Mutations of a minibinder against the DUF2726 domain-containing protein of Audreyjarvisvirus

The target sequence, which may represent one domain of the protein, is: MPKKLTTGEVKGRIKDLTGNDYLLLGDYVNNITKMLVKHNLCGNTYEVKWNNFHQGARCPKCNESKGEKKISDILNSLGIKYTSQKRFPECKYKNTLPFDFYIHNKKSKLLIEFDGRQHFESIEYFGGEDVLKETQLRDKIKNDFAKEKDIPLLRIPYTDFENIEQILTDKLKELDFI

The starting design, a helical minibinder of 68 residues, is: NEPETEAERKRREAQLKFLHRRLKAFFKRASPALRERAKALFMLFMRAQNPEERDEKARKLLAFMEEN

The two are predicted to dock like this:
């Protein structure tokens, strides 16, 4: 049986994988026990299993992305109530699938998705074809659900980050939210 | 809102596999700026809402990679 990794070995592997972007805070126990990690760029600390981190699980605050925060800030400044991570029972792949934001009033509904940097990380992994197939399938299920329920689905890719306010406000005006 | 047929699923998956292989090859020769542009086009392909849009985004990504 291969030897259990030490805390020092895990620290070294995190450095090999991410350079100085991530820091292990405290001890590694085993591959399935959550360990405390800091994402140095944003300062967030979170718990993650080594197996998940090794496979590409990174800071969940950055996985929510600056784009999601920008969208929520705009919605808040406009006084628009929204649900983050909205799930519907009929929209599932094994489990229900979350939409980043859901807003509605008496007349209109809108689902909002911000496509963060996680998709490009999958592209850069040589064995990422199965991950991409699963991602595409989940996106298709969400698209089909929105179409069947006649709920508009606004998708904003991270490459449009500088245009989020214009894109979002244009859609909100189109649907009479503002 | 008809369910996707097996033939349609196989076509969609084959298209993804083809584009992914082409994109990986492109990344080996592309500048950082070209990689970011290719990623953006690939993300539009991945999130296409119907087969016609998906085909359009696939064509645009392929043309971009061929021209650069």
């Amino acid at each position: 049986m291969p030897k259990k990794l030490t805390t020092g070995e895990v620290k070294g592997r995190i450095k090999d994988l991410t350079g100085n972007d991530y820091l292990l805070l405290g001890d590694y126990v085993n591959n399935i026990t959550k360990m405390l990690v800091k994402h140095n760029l944003c300062g967030n600390t979170y718990e993650v299993k080594w197996n998940n981190f090794h496979q590409g699980a990174r800071c969940p605050k950055c996985n929510e992305s600056k784009g999601e925060k920008k969208i929520s800030d705009i919605l808040n400044s406009l006084g628009i109530k929204y649900t983050s991570q909205k799930r519907f029972p009929e929209c599932k792949y094994k489990n229900t699938l979350p939409f980043d934001f859901y807003i509605h009033n008496k007349k209109s509904k809108l689902l909002i998705e911000f496509d963060g940097r996680q998709h490009f990380e999958s592209i850069e992994y040589f064995g990422g074809e199965d991950v991409l197939k699963e991602t595409q399938l989940r996106d298709k299920i969400k698209n089909d659900f929105a179409k069947e329920k006649d709920i508009p689905l606004l998708r904003i890719p991270y490459t449009d980050f500088e245009n989020i306010e214009q894109i979002l406000t244009d859609k909100l005006k189109e649907l009479d939210f503002i | 809102n008809e369910p996707e047929t097996e033939a349609e699923r196989k076509r969609r998956e084959a298209q993804l596999k083809f584009l992914h292989r082409r994109l990986k090859a492109f990344f080996k020769r592309a500048s950082p700026a070209l990689r970011e542009r290719a990623k953006a086009l690939f993300m539009l392909f991945m999130r296409a809402q119907n087969p016609e849009e998906r085909d359009e985004k696939a064509r645009k990504l392929l043309a971009f990679m061929e021209e650069n």

The site on the target includes the helical residues Phe120, Ile123, Glu129, Leu132, Lys133, Gln136, Lys140 and Asn143, the strand residues Asp115, Leu153 and Arg155, and a loop carrying Tyr158. The binder meets it mainly with its first two helices. All structures and binding outcomes described here come from computation, not measurement. Each design is compared with the parent sequence, the best found up to that point. Mutated positions always belong to the binder, and their contact partners to the target.

The first design is Glu4Met/Phe42Tyr. Glu4, in the binder's opening loop, rests against Lys140, while Phe42 in helix 2 packs against Ile123 and Leu132. The pair is expected to hurt binding greatly, and no reliable pose emerges. A hydroxyl may sit poorly in that hydrophobic patch, but the loss of charge beside Lys140 could equally be responsible.

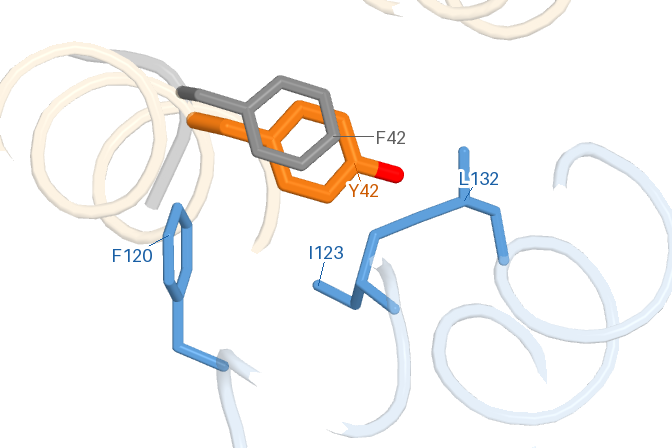
Phe42Tyr near target Phe120, Ile123 and Leu132, with the old side chain in gray, the new one in orange and target residues in blue. The close-ups each come from a single predicted structure, whose polar contacts are dashed; the discussion ignores those that don't recur across predictions.

Phe27Leu/Phe42Ser replaces two aromatic residues: Phe27 of helix 1, which touches Ile123 and Glu124, and again Phe42. This design is also expected to hurt badly, leaving the binder's placement uncertain. Both side chains shrink, which probably strips nonpolar cover from around Ile123.

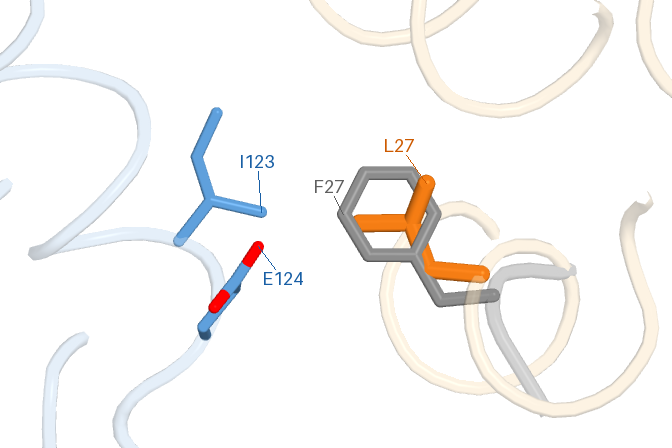
Phe27Leu, overlaid on the parent pose, with target Ile123 and Glu124.

In Glu4Lys/Glu36Asp, the charge next to Lys140 is reversed and Glu36, a helix 2 residue hydrogen bonded to Tyr158, is shortened. A large loss of binding is expected, with no dependable model of the complex. Lysine could repel Lys140, and aspartate may fall short of the tyrosine.

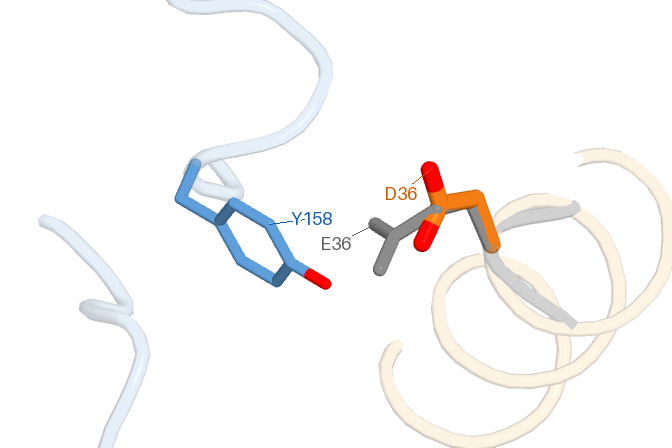
Glu36Asp, overlaid on the parent pose, with target Tyr158.

Lys39Leu/Phe45Lys alters helix 2. Lys39 lies against Phe120 and forms a salt bridge with Glu124, whereas Phe45 only grazes Gln136. Together the mutations are expected to hurt severely, and the pose is unresolved. Losing the salt bridge could matter, as could placing a charge where phenylalanine may support the binder's own fold.

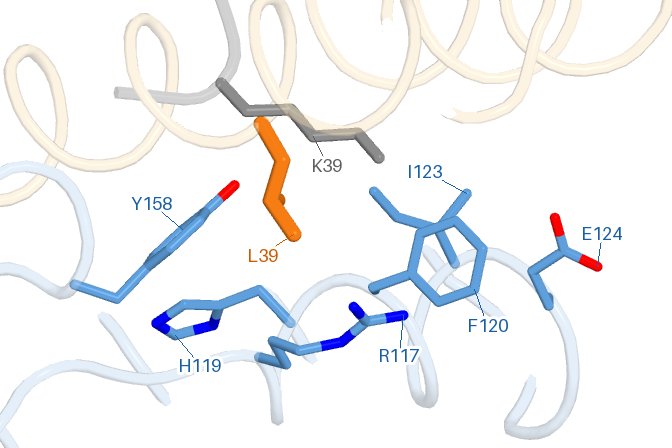
Lys39Leu among target residues including Arg117, Phe120 and Glu124.

Glu4Tyr changes only the loop residue that touches Lys140. It is expected to hurt greatly, and the binder finds no convincing position. Since the mutation stands alone, position 4 evidently matters, perhaps because its negative charge complements the target's lysine.

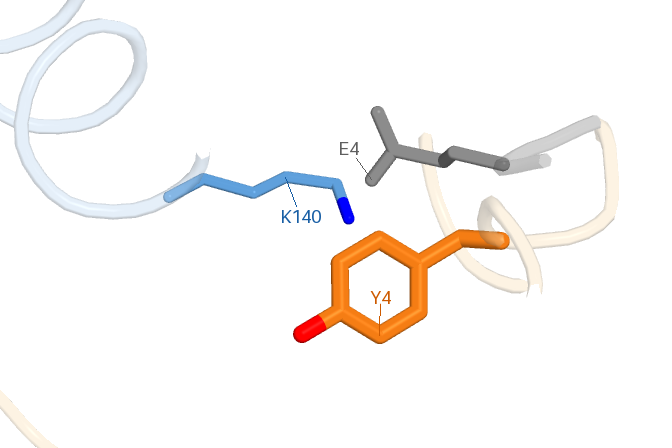
Glu4Tyr beside target Lys140.

Another single mutation, Glu13Arg, replaces a helix 1 residue that packs against Lys133. It is expected to hurt, though by a smaller margin. No trustworthy contacts are available, but a positive side chain facing a lysine is a plausible cause.

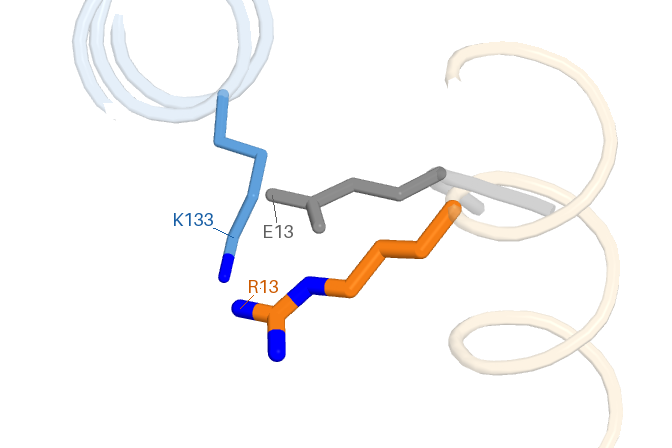
Glu13Arg beside target Lys133.

Met46Ser/Gln49Phe acts around the end of helix 2. Met46 nestles against Leu132, Thr135 and Gln136, and Gln49, in the following loop, touches Asn143. The combination is expected to hurt and yields no firm pose. Serine probably leaves methionine's space unfilled, although this design cannot separate the two mutations.

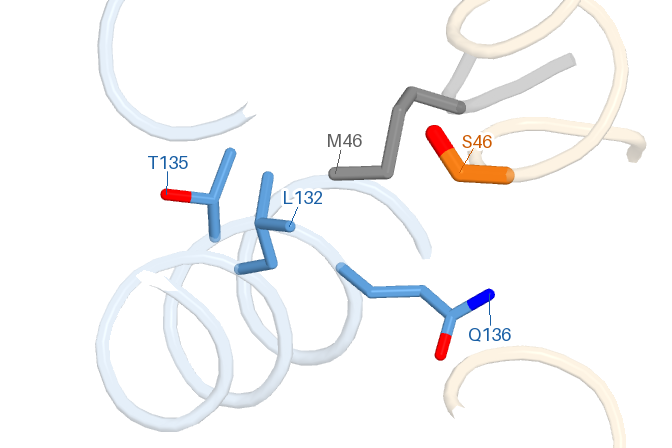
Met46Ser with target Leu132, Thr135 and Gln136.

Lys39Leu/Gln49Phe recombines earlier mutations, replacing the lysine that contacts Phe120 and Glu124 and the glutamine beside Asn143. This pairing is expected to help, and it becomes the parent sequence. Leu39 gives up the salt bridge and packs against Arg117 and Phe120, while Phe49 keeps Asn143 and reaches Leu153. Elsewhere, Glu36 gains a salt bridge to Arg117 and Met46 meets Phe120, though Ala40 draws away from Thr159. Added nonpolar contact may explain the gain, but neither mutation can claim it alone. In hindsight, Phe45Lys and Met46Ser are the likelier causes of the earlier losses.

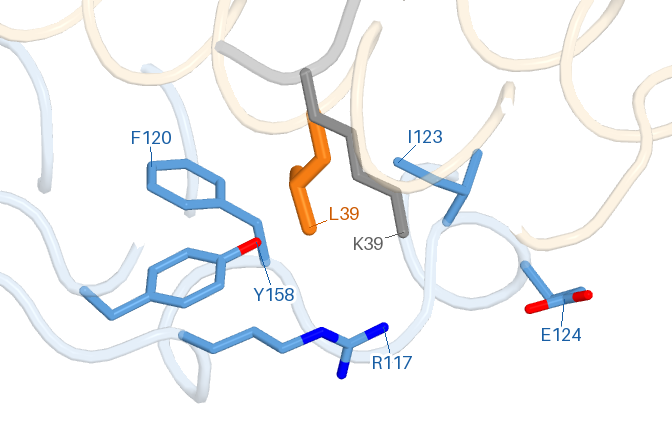
Lys39Leu among target residues including Arg117, Phe120 and Glu124.

Arg47His changes a helix 2 residue in mixed surroundings. The arginine forms salt bridges with Asp115 and Asp139 and a backbone hydrogen bond to Asn143, but also presses against the like-charged Arg155. The mutation is expected to help and joins the parent sequence. His47 hydrogen bonds to both aspartates and retains the Asn143 and Arg155 contacts, while Phe49 now reaches Arg155 and Phe27 meets Phe126. A largely neutral histidine probably relieves the repulsion while still offering the aspartates a polar partner.

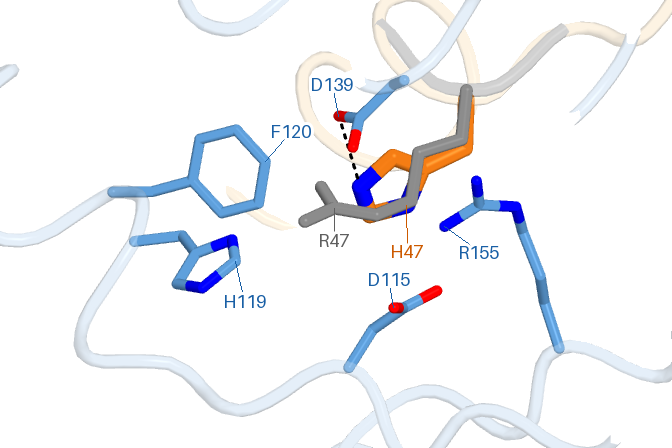
Arg47His with target residues including Asp115, Asp139 and Arg155.

Glu36Asp/Met46Ala shortens two side chains. Glu36 now engages both Arg117 and Tyr158, and Met46 sits against Leu132, Thr135 and Gln136. The design is expected to hurt substantially, and its pose cannot be trusted. Each mutation echoes an earlier loss, suggesting that reach matters at one or both positions.

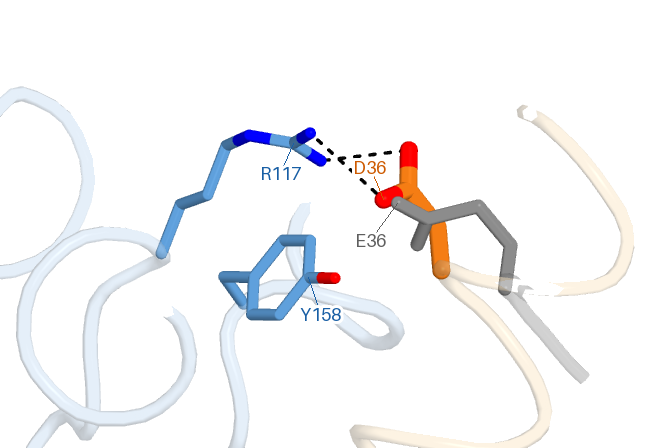
Glu36Asp with target Arg117 and Tyr158.

Phe49Lys exchanges the loop ring that lies across Asn143, Leu153 and Arg155. It is expected to hurt greatly. Lys49 merely brushes Asn143, and the rest of the interface adjusts: His20 gains Ile123 and Gly128, but Phe27 loses Phe126 and Leu39 loses Arg117. An aromatic face seems to suit the leucine and the flat guanidinium group of Arg155, whereas lysine covers them poorly and brings a like charge.

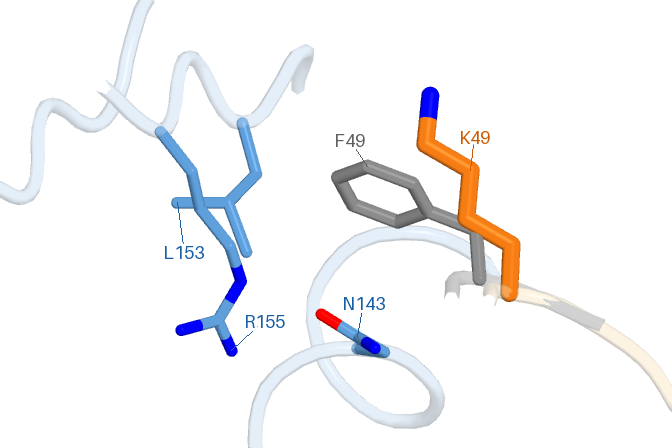
Phe49Lys with target Asn143, Leu153 and Arg155.

Arg12Met/Phe27Arg modifies helix 1. Arg12 hydrogen bonds to Gln136 and packs against it and Lys140, and Phe27 rests on Ile123 and Phe126. Binding is expected to suffer heavily, with no well-defined complex. Methionine cannot reproduce the hydrogen bond, and arginine puts a charge on a hydrophobic patch; either might suffice.

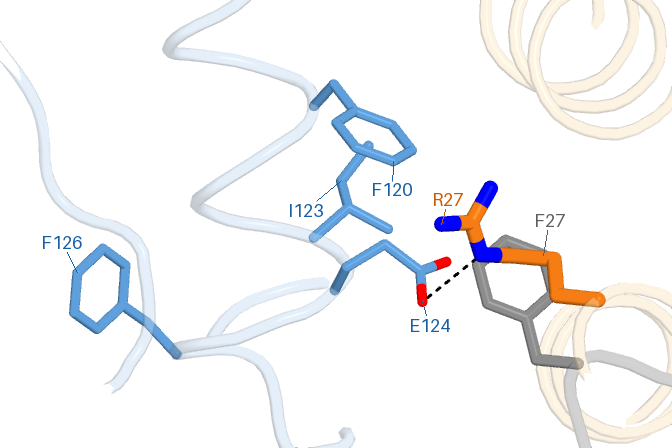
Phe27Arg among target Phe120, Ile123, Glu124 and Phe126.

Lys24Val/Arg54Ser removes a helix 1 lysine that lies against Phe126 and a helix 3 arginine that scarcely reaches Gln136 and Lys140. These mutations are expected to hurt considerably, and no secure pose results. Such modest contacts do not explain the size of the loss, though valine and serine both favor helices less than the residues they replace.

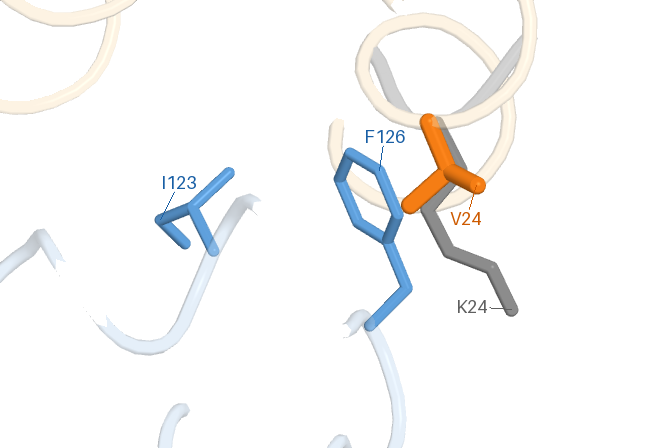
Lys24Val, overlaid on the parent pose, with target Ile123 and Phe126.

Glu4Lys/Ala40Ser again reverses the charge by Lys140, this time with a change to a helix 2 alanine in faint contact with Thr159. It is expected to hurt greatly, and the binding mode is left in doubt. Given the result for Glu4Tyr, losing the glutamate is the more probable cause.

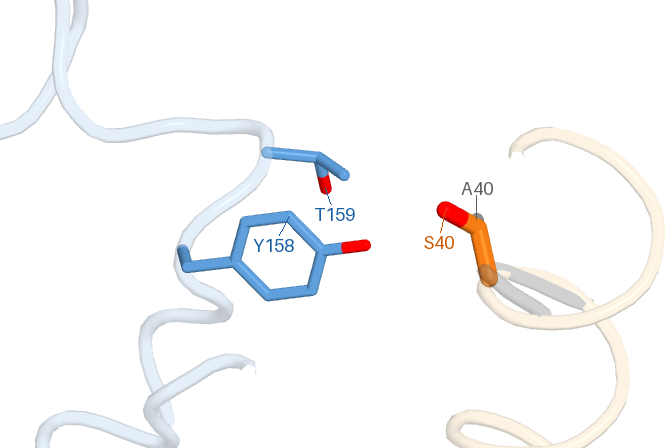
Ala40Ser, overlaid on the parent pose, with target Tyr158 and Thr159.

Leu39Gly/Met46Phe removes the side chain touching Arg117 and Phe120 and enlarges the one against Leu132, Thr135 and Gln136. A steep fall in binding is expected, without a credible pose. Glycine sacrifices packing and may loosen helix 2, while a rigid ring may not fit where flexible methionine does.

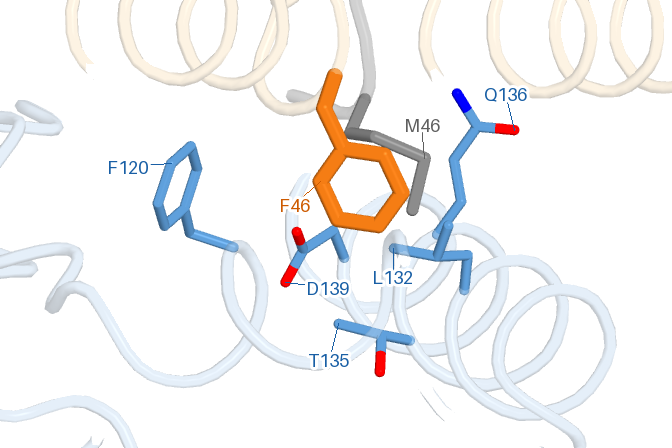
Met46Phe among target residues including Leu132, Thr135 and Gln136.

Glu4Ala/Glu36Lys replaces the acids that face Lys140 and the Arg117 and Tyr158 pair, respectively. This is expected to hurt badly, and the complex is again poorly determined. Charge offers a likely explanation, since Lys140 loses an acidic neighbor and Arg117 is confronted with a lysine.

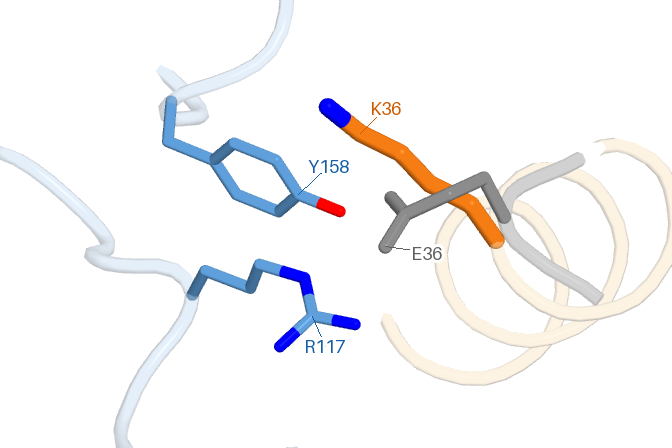
Glu36Lys, overlaid on the parent pose, with target Arg117 and Tyr158.

His20Phe/His47Thr substitutes a histidine in each contacting helix. His20 packs against Phe126 and Leu132, while His47 hydrogen bonds to Asp115 and Asp139, touches Arg155 and holds Asn143 through a backbone hydrogen bond. The design is expected to help and becomes the parent sequence. Phe20 spreads over Ile123, Gly128, Glu129 and Leu132, although neither it nor Phe27 now touches Phe126. Thr47 keeps the Asn143 bond and the Arg155 contact but releases the aspartates, so those hydrogen bonds appear dispensable here. Better hydrophobic packing at position 20 may drive the gain, but the mutations are not tested separately.

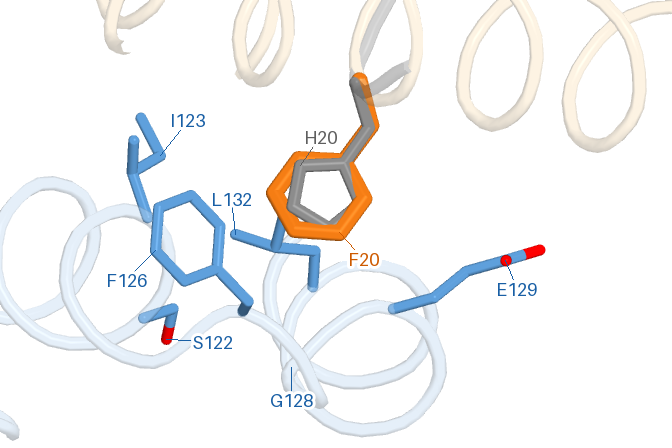
His20Phe among target residues including Ile123, Gly128, Glu129 and Leu132.

Asn1Ile/Phe45Tyr concerns two marginal contacts, the terminal Asn1 near Asp144 and Glu148, and Phe45 near Gln136. The pair is expected to hurt greatly. The binder shifts, neither new residue makes a lasting target contact, and Arg12 loses Lys140 as Phe20 loses Gly128. The old contacts are too slight to explain this; as with Phe45Lys, a more polar residue at position 45 may disturb the binder's own packing.

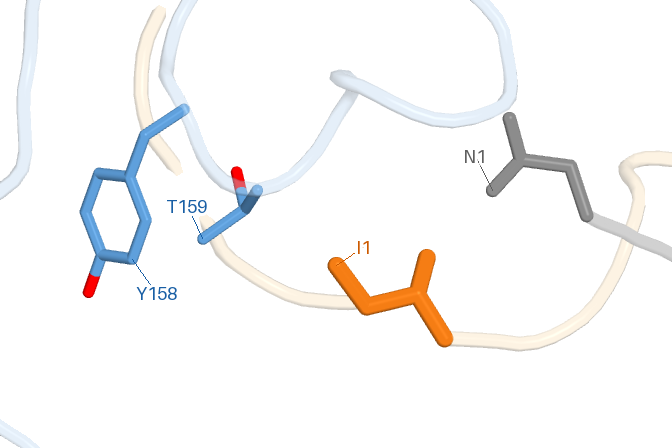
Asn1Ile, with the old binder overlaid on the new pose and target Tyr158 and Thr159 drawn.

The best design overall differs from the start by His20Phe/Lys39Leu/Arg47Thr/Gln49Phe. Its interface is modelled with confidence, and it is predicted to bind far better than the starting design.

Its sequence is: NEPETEAERKRREAQLKFLFRRLKAFFKRASPALRERALALFMLFMTAFNPEERDEKARKLLAFMEEN

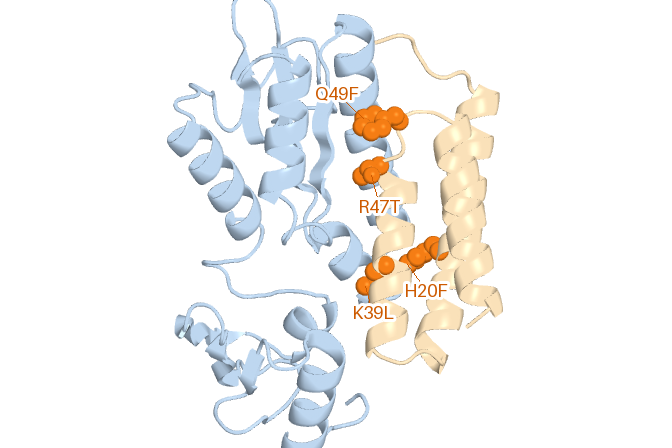
The final complex, with the target in pale blue, the binder in pale orange and side chains that differ from the start as orange spheres.

For this target, the predictions favor nonpolar packing in two areas. Around target Ile123 and Leu132, the binder uses Phe20, Leu16, Phe42 and the flexible Met46. At target Leu153 and Arg155, they favor an aromatic residue at binder position 49, beside a neutral residue at 47, with the backbone of positions 47 and 48 hydrogen bonded to target Asn143. Among the binder's polar residues, they favor glutamates at 4 and 13, facing target Lys140 and Lys133, a full-length glutamate at 36 for target Tyr158, and Arg12 for target Gln136. Binder Phe27, Leu39 and Phe45 are worth retaining, although they are not prominent in the final interface and the evidence for them comes from paired mutations. The predictions disfavor added positive charge near the target's lysines and arginines, shrinking or stiffening Met46, and making the binder's phenylalanines smaller or more polar.